# Mutational analysis of a minibinder against a Leucobacter winged helix-turn-helix regulator

Target sequence: MNPTLLDRLLAISTLFKRNEHRSLKGTSLTAARIQAMQTLFHAGPSSQQALARAMGITPRSISSLIDGLVESGYAIRAADPHDRRAVLVTLTPMAHQEMRVRQLAHAEVSRELVRAIAPEDRAAFDRGLNAVFRKYDEIVRRG

Starting binder, 81 residues: MSIKELLEKFIELVPDQPKLEIYRNALAKKVKSLDEDDEEASEDAVSAVAFMAVNNPEVRENKEIQEVVSELLEKFYEKFE

The two are predicted to dock like this:
């Protein structure tokens, strides 16, 4: 008897989380700091207010998170050249390069996963995965 | 549609919400100067789209946006196997 769909999704999620934990071992990076770095990587230089909105967290939480990134050498705060009263958070070149390396590694794994799916099944799998994601978002919203 | 055209369509469809503004603006800059034959630049833009969709239910729940993202990923993988 095959495991249920939810059982299989949970098992795959567990594998991804173990791999993420392994990649962060020995660094000062937490999951929250990685998420902030990902936000900055994709959005570019941003105010703390804009980051808080994008991440759905409080101004106190974003301030603490950015303080940690600055202390660790992953981000800087600098004046916006177009509005001297505004402060922008920017990834350091070292942090930007680290995020690029992580993105490329993620892309390579994604490509391998796609290649494991027979070409004729890929469109149907994509539609099914999207449908499952939408349904689960709805379930979570109901509480 | 080409990769660049699909990226432009995604930007047009993204909901007008404050939390998405910084992502939309950053993506628009990337796409404006995009040479879609540049695999690295294309991957960077596609990964930004994927990041937005995964982290924002209002993006991933929209069927029209999902169809655009699905076609974008298909063309990206086909072009740059």
């Amino acid at each position: 008897m095959n495991p249920t769909l939810l059982d299989r999704l949970l098992a795959i999620s567990t594998l991804f989380k173990r791999n993420e934990h392994r990649s962060l071992k020995g660094t000062s990076l937490t999951a929250a700091r990685i998420q902030a770095m990902q936000t900055l990587f994709h959005a570019g230089p941003s105010s703390q207010q804009a980051l808080a909105r994008a991440m759905g967290i409080t101004p106190r939480s974003i301030s603490s998170l950015i303080d940690g990134l600055v202390e660790s050498g992953y981000a800087i705060r600098a004046a916006d050249p177009h509005d001297r009263r505004a402060v922008l958070v920017t990834l350091t070149p070292m942090a930007h390069q680290e995020m690029r390396v992580r993105q490329l590694a993620h892309a390579e794994v994604s490509r391998e996963l796609v290649r494991a799916i027979a070409p004729e099944d890929r469109a149907a799998f994509d539609r099914g995965l999207n449908a499952v994601f939408r349904k689960y978002d709805e379930i979570v919203r109901r509480g | 549609m080409s990769i660049k055209e699909l990226l432009e369509k995604f930007i047009e469809l993204v909901p007008d919400q404050p939390k998405l503004e910084i992502y939309r603006n950053a993506l628009a800059k990337k796409v404006k100067s995009l040479d879609e034959d540049d695999e690295e630049a294309s991957e960077d833009a596609v990964s930004a789209v994927a990041f937005m969709a995964v982290n924002n239910p209002e993006v991933r729940e929209n069927k029209e946006i999902q169809e655009v993202v699905s076609e974008l990923l298909e063309k990206f993988y086909e072009k740059f196997e």

The target is a winged helix-turn-helix transcriptional regulator from an unclassified Leucobacter, possibly a single domain of it. The site is largely helical. Binder helices 2 and 3 meet the target between Gln38 and Ala54, helix 3 also reaches Arg100 to Arg111, and helices 4 and 5 lie along Arg111 to Arg141. Every structure and outcome here comes from computation, not experiment.

Each variant is made from, and compared with, the best design so far, called the incumbent. Mutated residues always belong to the binder.

## Glu43→Asp/Ser70→Asn

Glu43 forms a salt bridge with target Arg100 and contacts Gln103 and Ala107, while Ser70 hydrogen-bonds to target Asp126 and Asn130. Grafting both mutations onto the starting design loosens its predicted grip. Asp43 keeps only the salt bridge, probably because it is shorter, and Asn70 finds no steady partner. Either loss could be responsible.

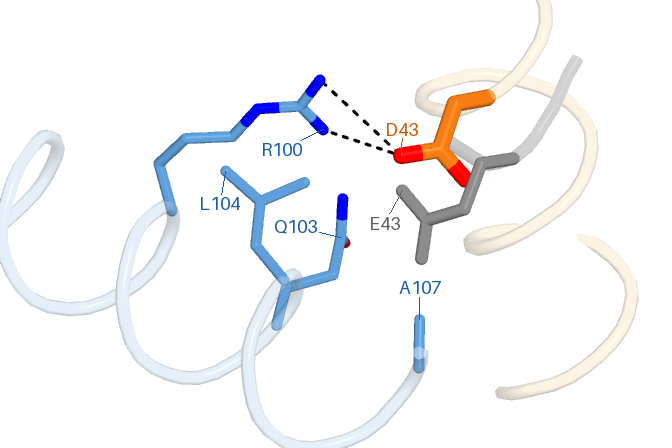
Glu43→Asp near target Arg100, Gln103 and Ala107, with the old side chain gray, the new one orange and target residues blue. Dashes in these pictures mark polar contacts in a single prediction; the text follows the consensus of the predictions, so the two can differ.

## Ser42→Val/Glu61→Ala

Ser42 has no steady target contact. Glu61 pairs with target Arg141 but lies close to the like-charged Asp137. With these mutations, the binder is predicted to bind better, and the variant becomes the incumbent. Val42 remains out of contact and Ala61 only grazes target Arg134. Relief of repulsion may outweigh the lost salt bridge, although a contribution from Val42 cannot be excluded.

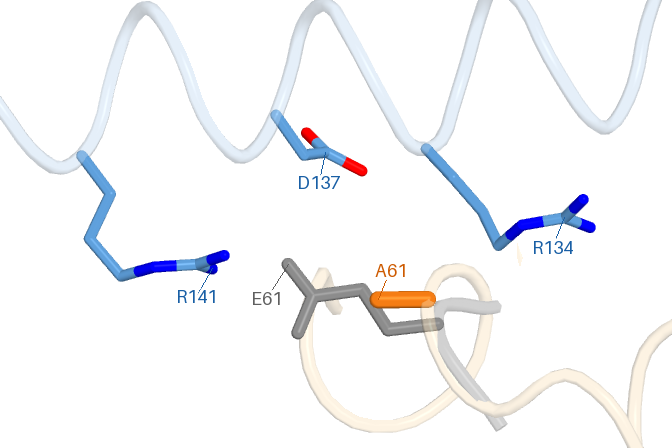
Glu61→Ala near target Arg134, Asp137 and Arg141.

## Phe51→Ser/Gln66→Tyr

Phe51 rests against target Gln38 and His42. Gln66 lies against target Asn130 and Arg134, hydrogen-bonding to the latter. The pair is expected to weaken binding greatly, and no reliable binding arrangement emerges. Serine removes a broad aromatic surface and tyrosine adds bulk at a polar contact, so either could be the cause.

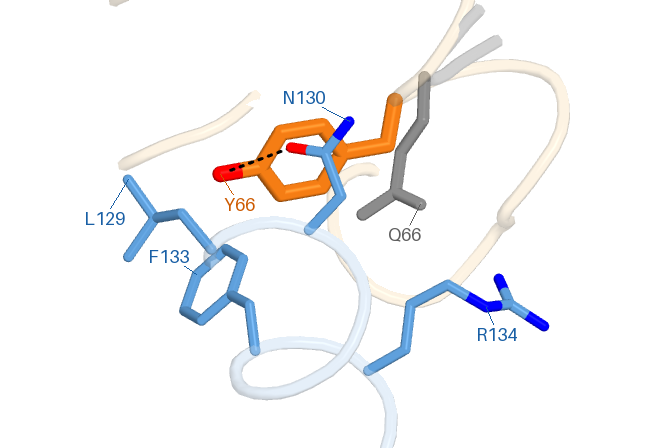
Gln66→Tyr near target Asn130, Phe133 and Arg134.

## Lys19→Asp/Ala26→Met

Lys19 brushes target Arg53 and Ala54, and Ala26 sits against target Ala43. With both replaced, the modelled complex is much less stable. Asp19 remains peripheral, while Met26 touches target His42 as well as Ala43. Methionine may crowd a close approach between helices, but the charge reversal is not tested separately.

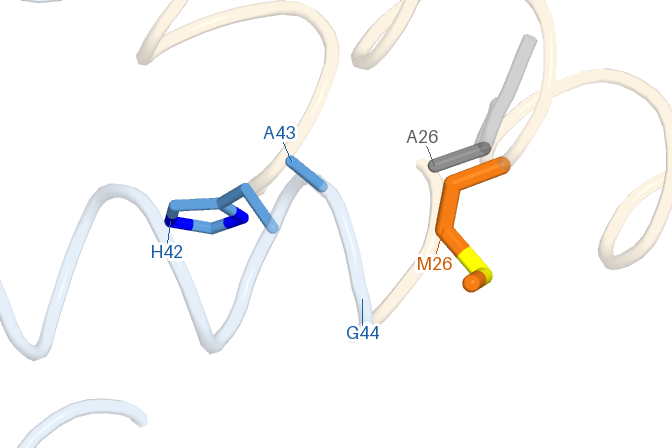
Ala26→Met near target His42, Ala43 and Gly44.

## Glu81→Asp

The C-terminal Glu81 makes only glancing contact with target Arg111 and Arg115. Shortening it leaves the predicted grip essentially unchanged, and the incumbent stays. Asp81 forms a salt bridge with Arg115, but an ion pair at an exposed chain end is probably worth little.

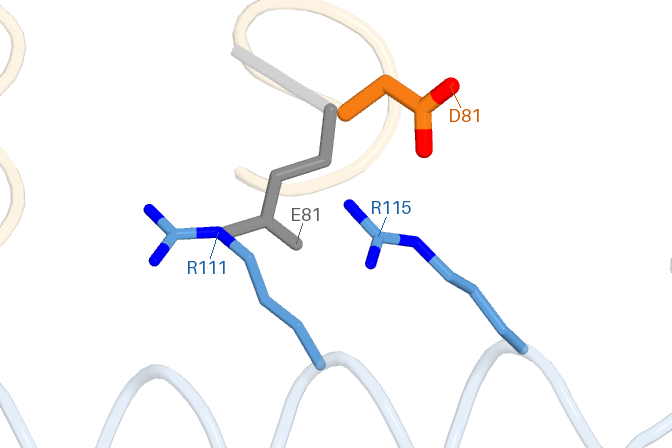
Glu81→Asp near target Arg111 and Arg115.

## Tyr23→Asn

Tyr23, in helix 2, hydrogen-bonds to target Thr39 and nestles among Thr39, His42, Ala43 and Ala54. With asparagine here, the binder is predicted to bind far worse and cannot be placed confidently. A small polar side chain presumably fails to fill the space that the ring occupies.

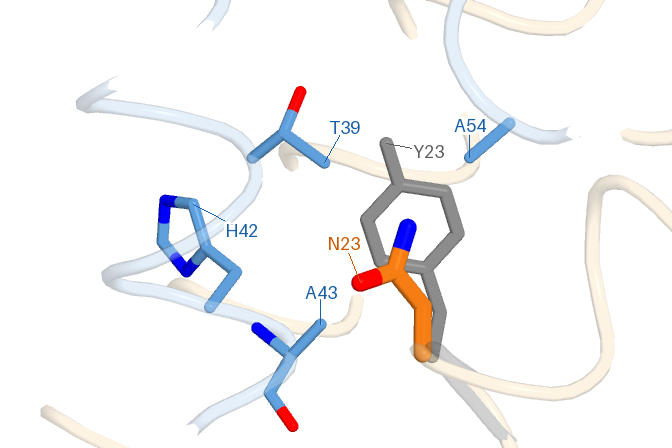
Tyr23→Asn, overlaid on the incumbent's pose, near target Thr39, His42, Ala43 and Ala54.

## Pro18→Gln/Ile22→Thr

Pro18 lightly touches target Arg53, and Ile22 covers target Ala43, Ala50 and Ala54. These mutations are expected to weaken binding sharply. Gln18 settles against Arg53, but Thr22 retains only Ala43. Lost hydrophobic coverage of the alanine patch is a likely explanation, though replacing the proline may also matter.

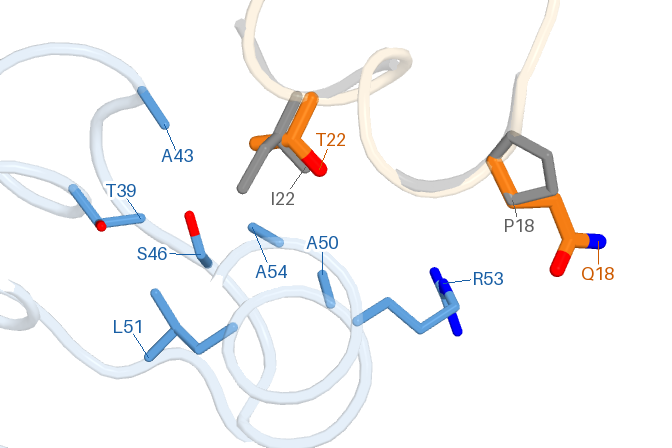
Pro18→Gln/Ile22→Thr near target Ala43, Ala50, Arg53 and Ala54.

## Phe51→Leu

Phe51, in helix 3, lies against target Gln38 and His42. If it becomes leucine, the complex is predicted to be much less stable. Leu51 reaches the same partners, but binder Tyr23 loses contact with target His42 and Ala43. The flat ring may both fit this surface better and help seat helix 2.

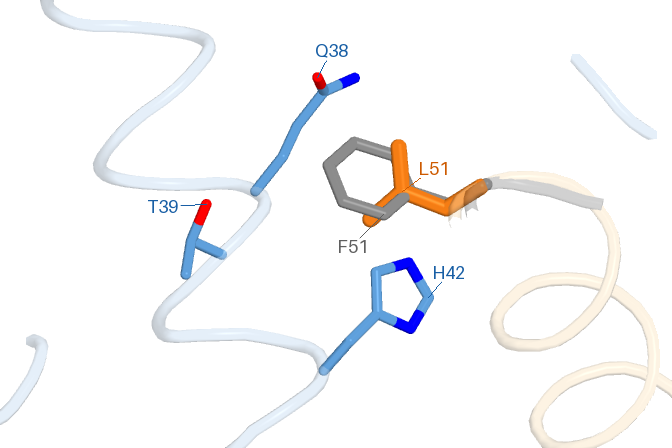
Phe51→Leu near target Gln38, Thr39 and His42.

## Ser47→Asn

Ser47 sits against target Gln103. Introducing asparagine loosens the predicted grip. Asn47 gains a hydrogen bond to Gln103, but binder Glu43 no longer packs against target Gln103 and Ala107, and binder Tyr23 loses target His42. The larger side chain appears to gain its bond at the expense of nearby packing.

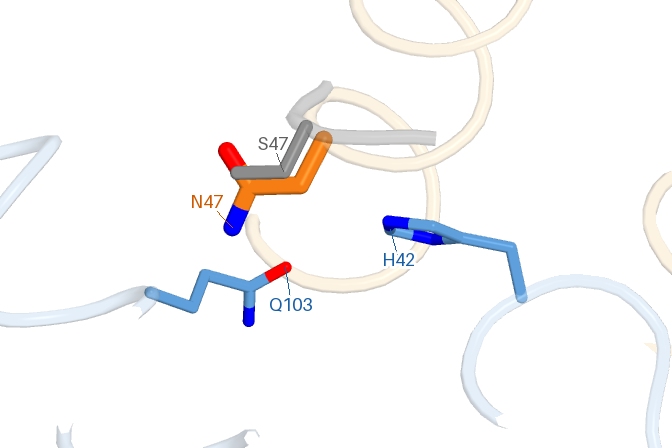
Ser47→Asn near target His42 and Gln103.

## Ile22→Tyr/Asp44→Tyr

Ile22 covers the target's alanine patch, and Asp44 hydrogen-bonds to target Gln103. With tyrosine at both positions, the binder is predicted to bind far worse, and its placement becomes uncertain. One or both rings may be too large for the available space.

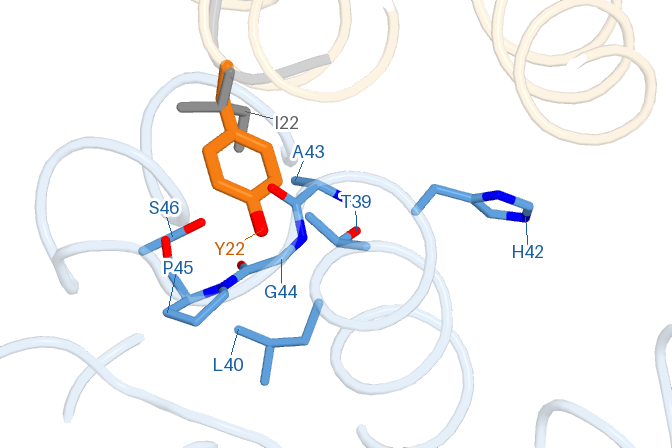
Ile22→Tyr, overlaid on the incumbent's pose, near target Thr39, His42, Ala43 and Ser46.

## Glu39→Arg/Ser70→Lys

Glu39 is in marginal contact with target Arg111, and Ser70 hydrogen-bonds to target Asp126 and Asn130. The combination is expected to weaken binding. Arg39 brings positive charge close to Arg111, and Lys70 makes no steady contact despite the nearby aspartate. Repulsion and the lost hydrogen bonds are both plausible causes.

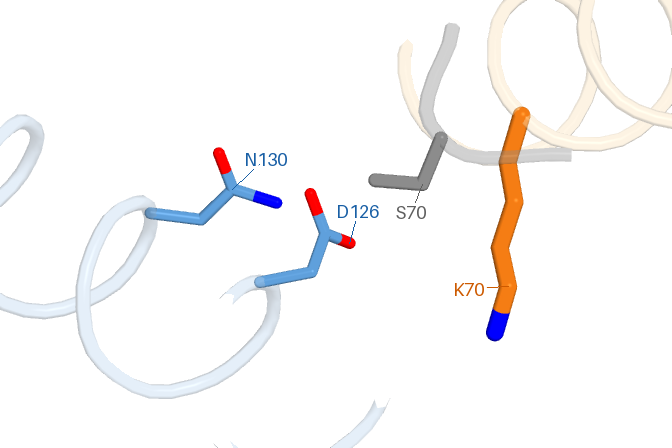
Ser70→Lys near target Asp126 and Asn130.

## Glu43→Leu

Glu43 pairs with target Arg100 and lies against Gln103 and Ala107. With leucine in its place, the modelled complex is more stable, and this variant becomes the incumbent. Leu43 gives up the salt bridge but keeps the packing. Binder Ser47 gains a hydrogen bond to target Gln103, and binder Ala48 meets target His42. Together with the aspartate variant, this suggests that nonpolar contact matters more here than charge.

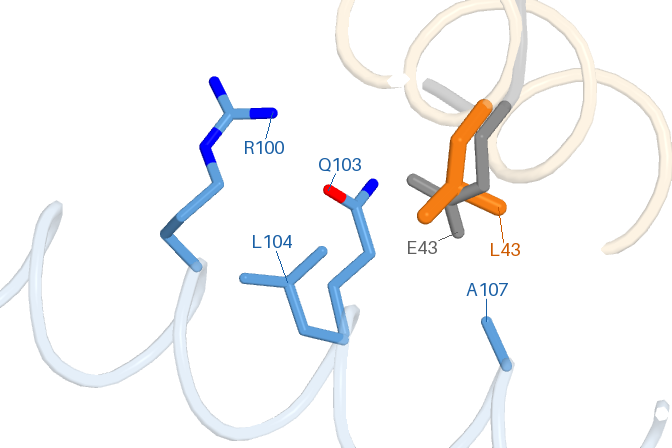
Glu43→Leu near target Arg100, Gln103, Leu104 and Ala107.

## Phe51→Tyr

Phe51 now contacts target Gln38, Thr39 and His42. Adding a hydroxyl leaves the predicted grip about the same, so phenylalanine is retained. Tyr51 still lies against Gln38 and His42. The contrast with leucine points to the aromatic ring as the important feature.

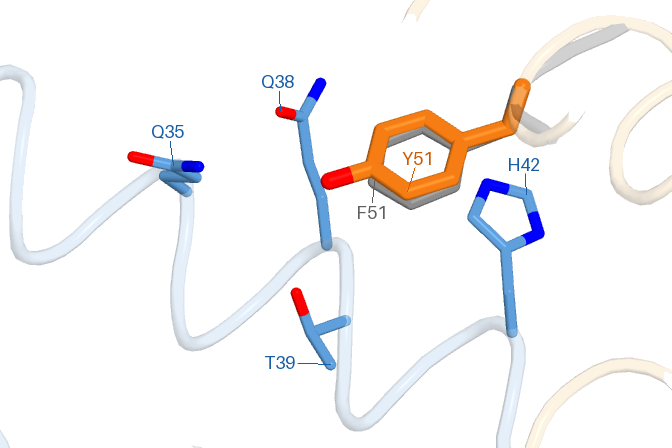
Phe51→Tyr near target Gln35, Gln38, Thr39 and His42.

## Asn62→Asp

Asn62 occupies the loop between helices 4 and 5, with no steady target contact. With aspartate, the binder is predicted to bind about as well as before, and the incumbent stays. Asp62 also finds no partner, which probably explains the tolerance.

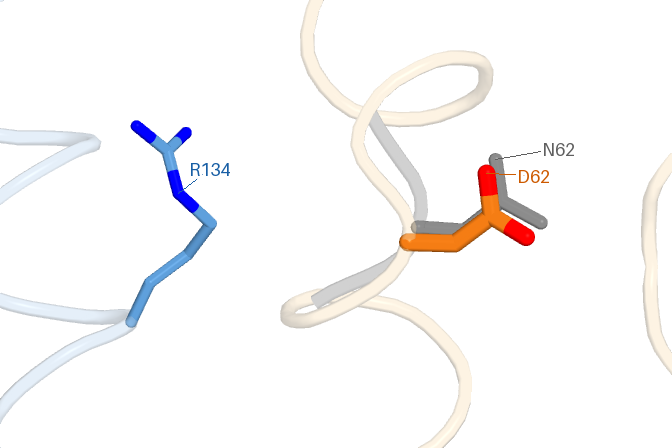
Asn62→Asp near target Arg134.

## Ala26→Ile

Ala26 faces target Ala43. Isoleucine at this position is expected to weaken binding. Ile26 still touches Ala43, but binder Tyr23 loses target Ala54. As with methionine, the extra bulk may keep helix 2 from sitting closely.

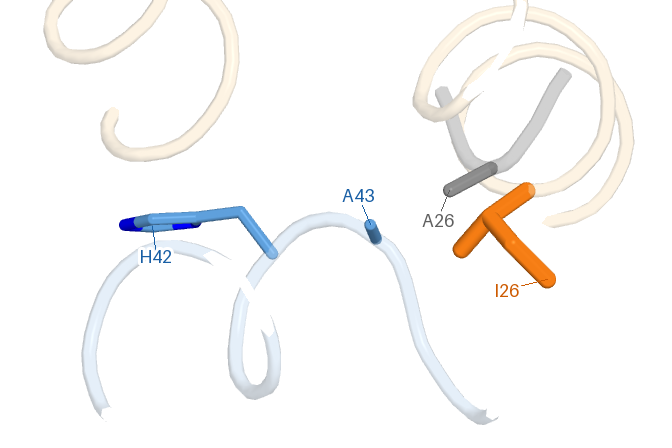
Ala26→Ile near target His42 and Ala43.

## Pro57→Arg/Ala61→Phe

In helix 4, Pro57 grazes target Asp137 and Ala61 grazes target Arg134. With both mutations, the complex is predicted to be about as stable as before, and neither is carried forward. Arg57 pairs with Asp137 but approaches the like-charged Arg141, so these effects may cancel. Phe61 spreads over target Phe133, Arg134 and Asp137, and the contacts do not explain why this brings no net gain.

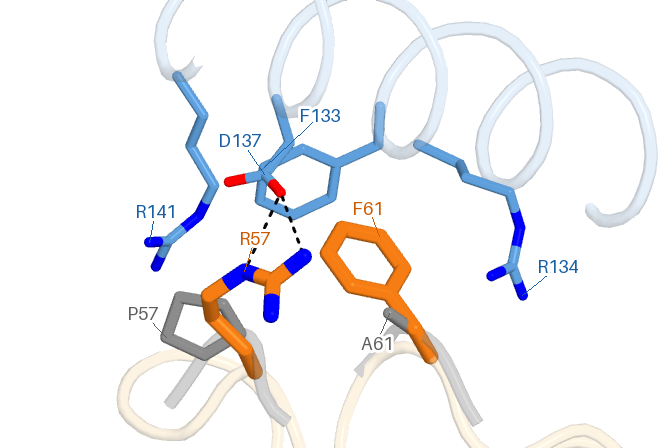
Pro57→Arg/Ala61→Phe near target Phe133, Arg134, Asp137 and Arg141.

## Tyr23→Phe/Arg60→Met

Tyr23 now lies against target Thr39, Ala43 and Ala54. Arg60 contacts target Phe133 and forms a salt bridge with Asp137. Grafting both mutations onto the incumbent improves its predicted grip, and both are kept. Phe23 holds the same partners and adds target His42, while Met60 keeps Phe133 without the salt bridge. Binder Phe51 and Asn55 also engage target Gln35. Less polar side chains may suit these packing sites, but the gain cannot be assigned to either mutation alone.

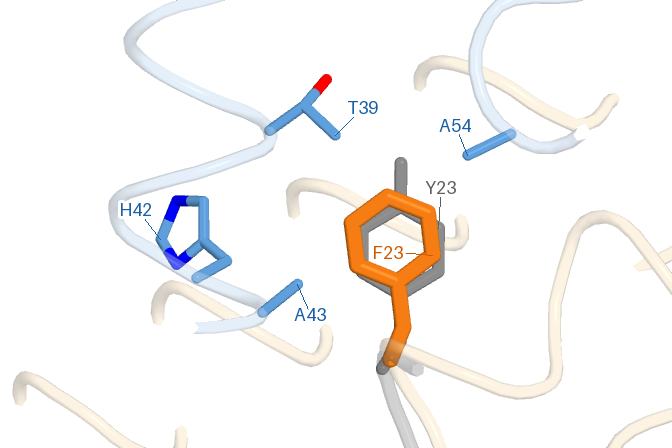
Tyr23→Phe near target Thr39, His42, Ala43 and Ala54.

## Met60→Phe/Tyr77→Arg

Met60 rests on target Phe133, and Tyr77 on target Arg111 and Val114. With these mutations, the binder is predicted to bind about equally well, and the incumbent stays. Phe60 only skims Phe133, and Arg77 keeps Val114 alone. New contacts from binder Pro57 to target Phe133 and binder Glu81 to target Arg111 may compensate.

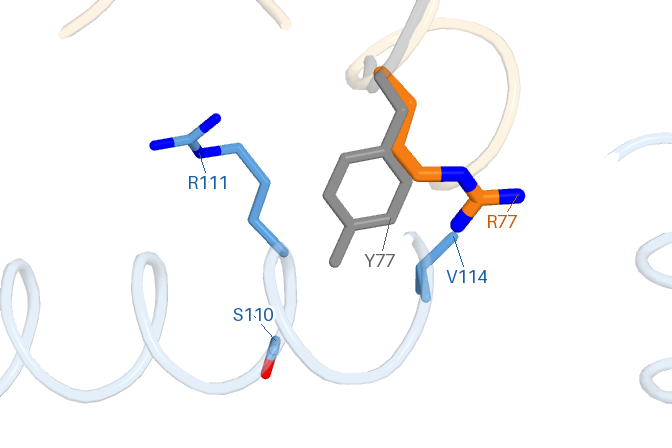
Tyr77→Arg near target Ser110, Arg111 and Val114.

## Final design and target preferences

The best design carries Tyr23→Phe/Ser42→Val/Glu43→Leu/Arg60→Met/Glu61→Ala. It is predicted to bind far better than the starting design, with a confidently modelled interface.

Final binder: MSIKELLEKFIELVPDQPKLEIFRNALAKKVKSLDEDDEEAVLDAVSAVAFMAVNNPEVMANKEIQEVVSELLEKFYEKFE

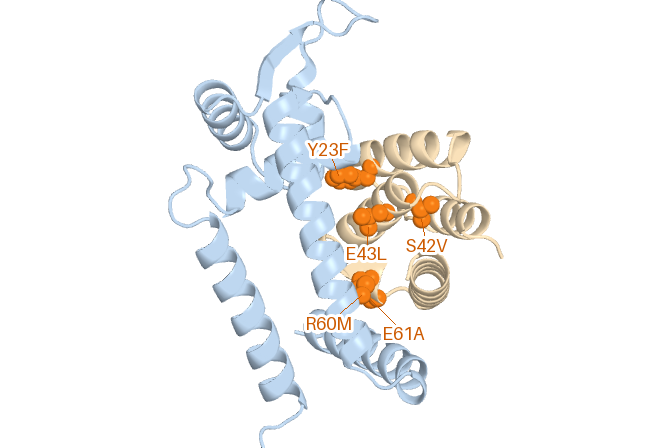
The final complex, with the target pale blue, the binder pale orange and side chains that differ from the start shown as orange spheres.

The predictions favor close, mostly nonpolar packing around target Gln38, Thr39, His42, Ala43, Ala50 and Ala54. This region calls for aromatic rings at binder positions 23 and 51, a small residue at 26 and probably isoleucine at 22. Against target Gln103 and Ala107, leucine is preferred at binder position 43, with a compact serine at 47.

Evidence elsewhere comes largely from paired mutations. It favors an uncharged residue at binder position 61 near target Asp137, nonpolar contact from 60 to target Phe133, and retaining binder Gln66 and Ser70 to hydrogen-bond with target Asp126, Asn130 and Arg134. Binder positions 62 and 81 tolerate conservative changes.

The predictions argue against losing either aromatic ring, enlarging positions 26 or 47, and possibly placing positive charge beside target Arg111. An added salt bridge or hydrogen bond does not by itself improve predicted binding, particularly when it displaces neighboring packing.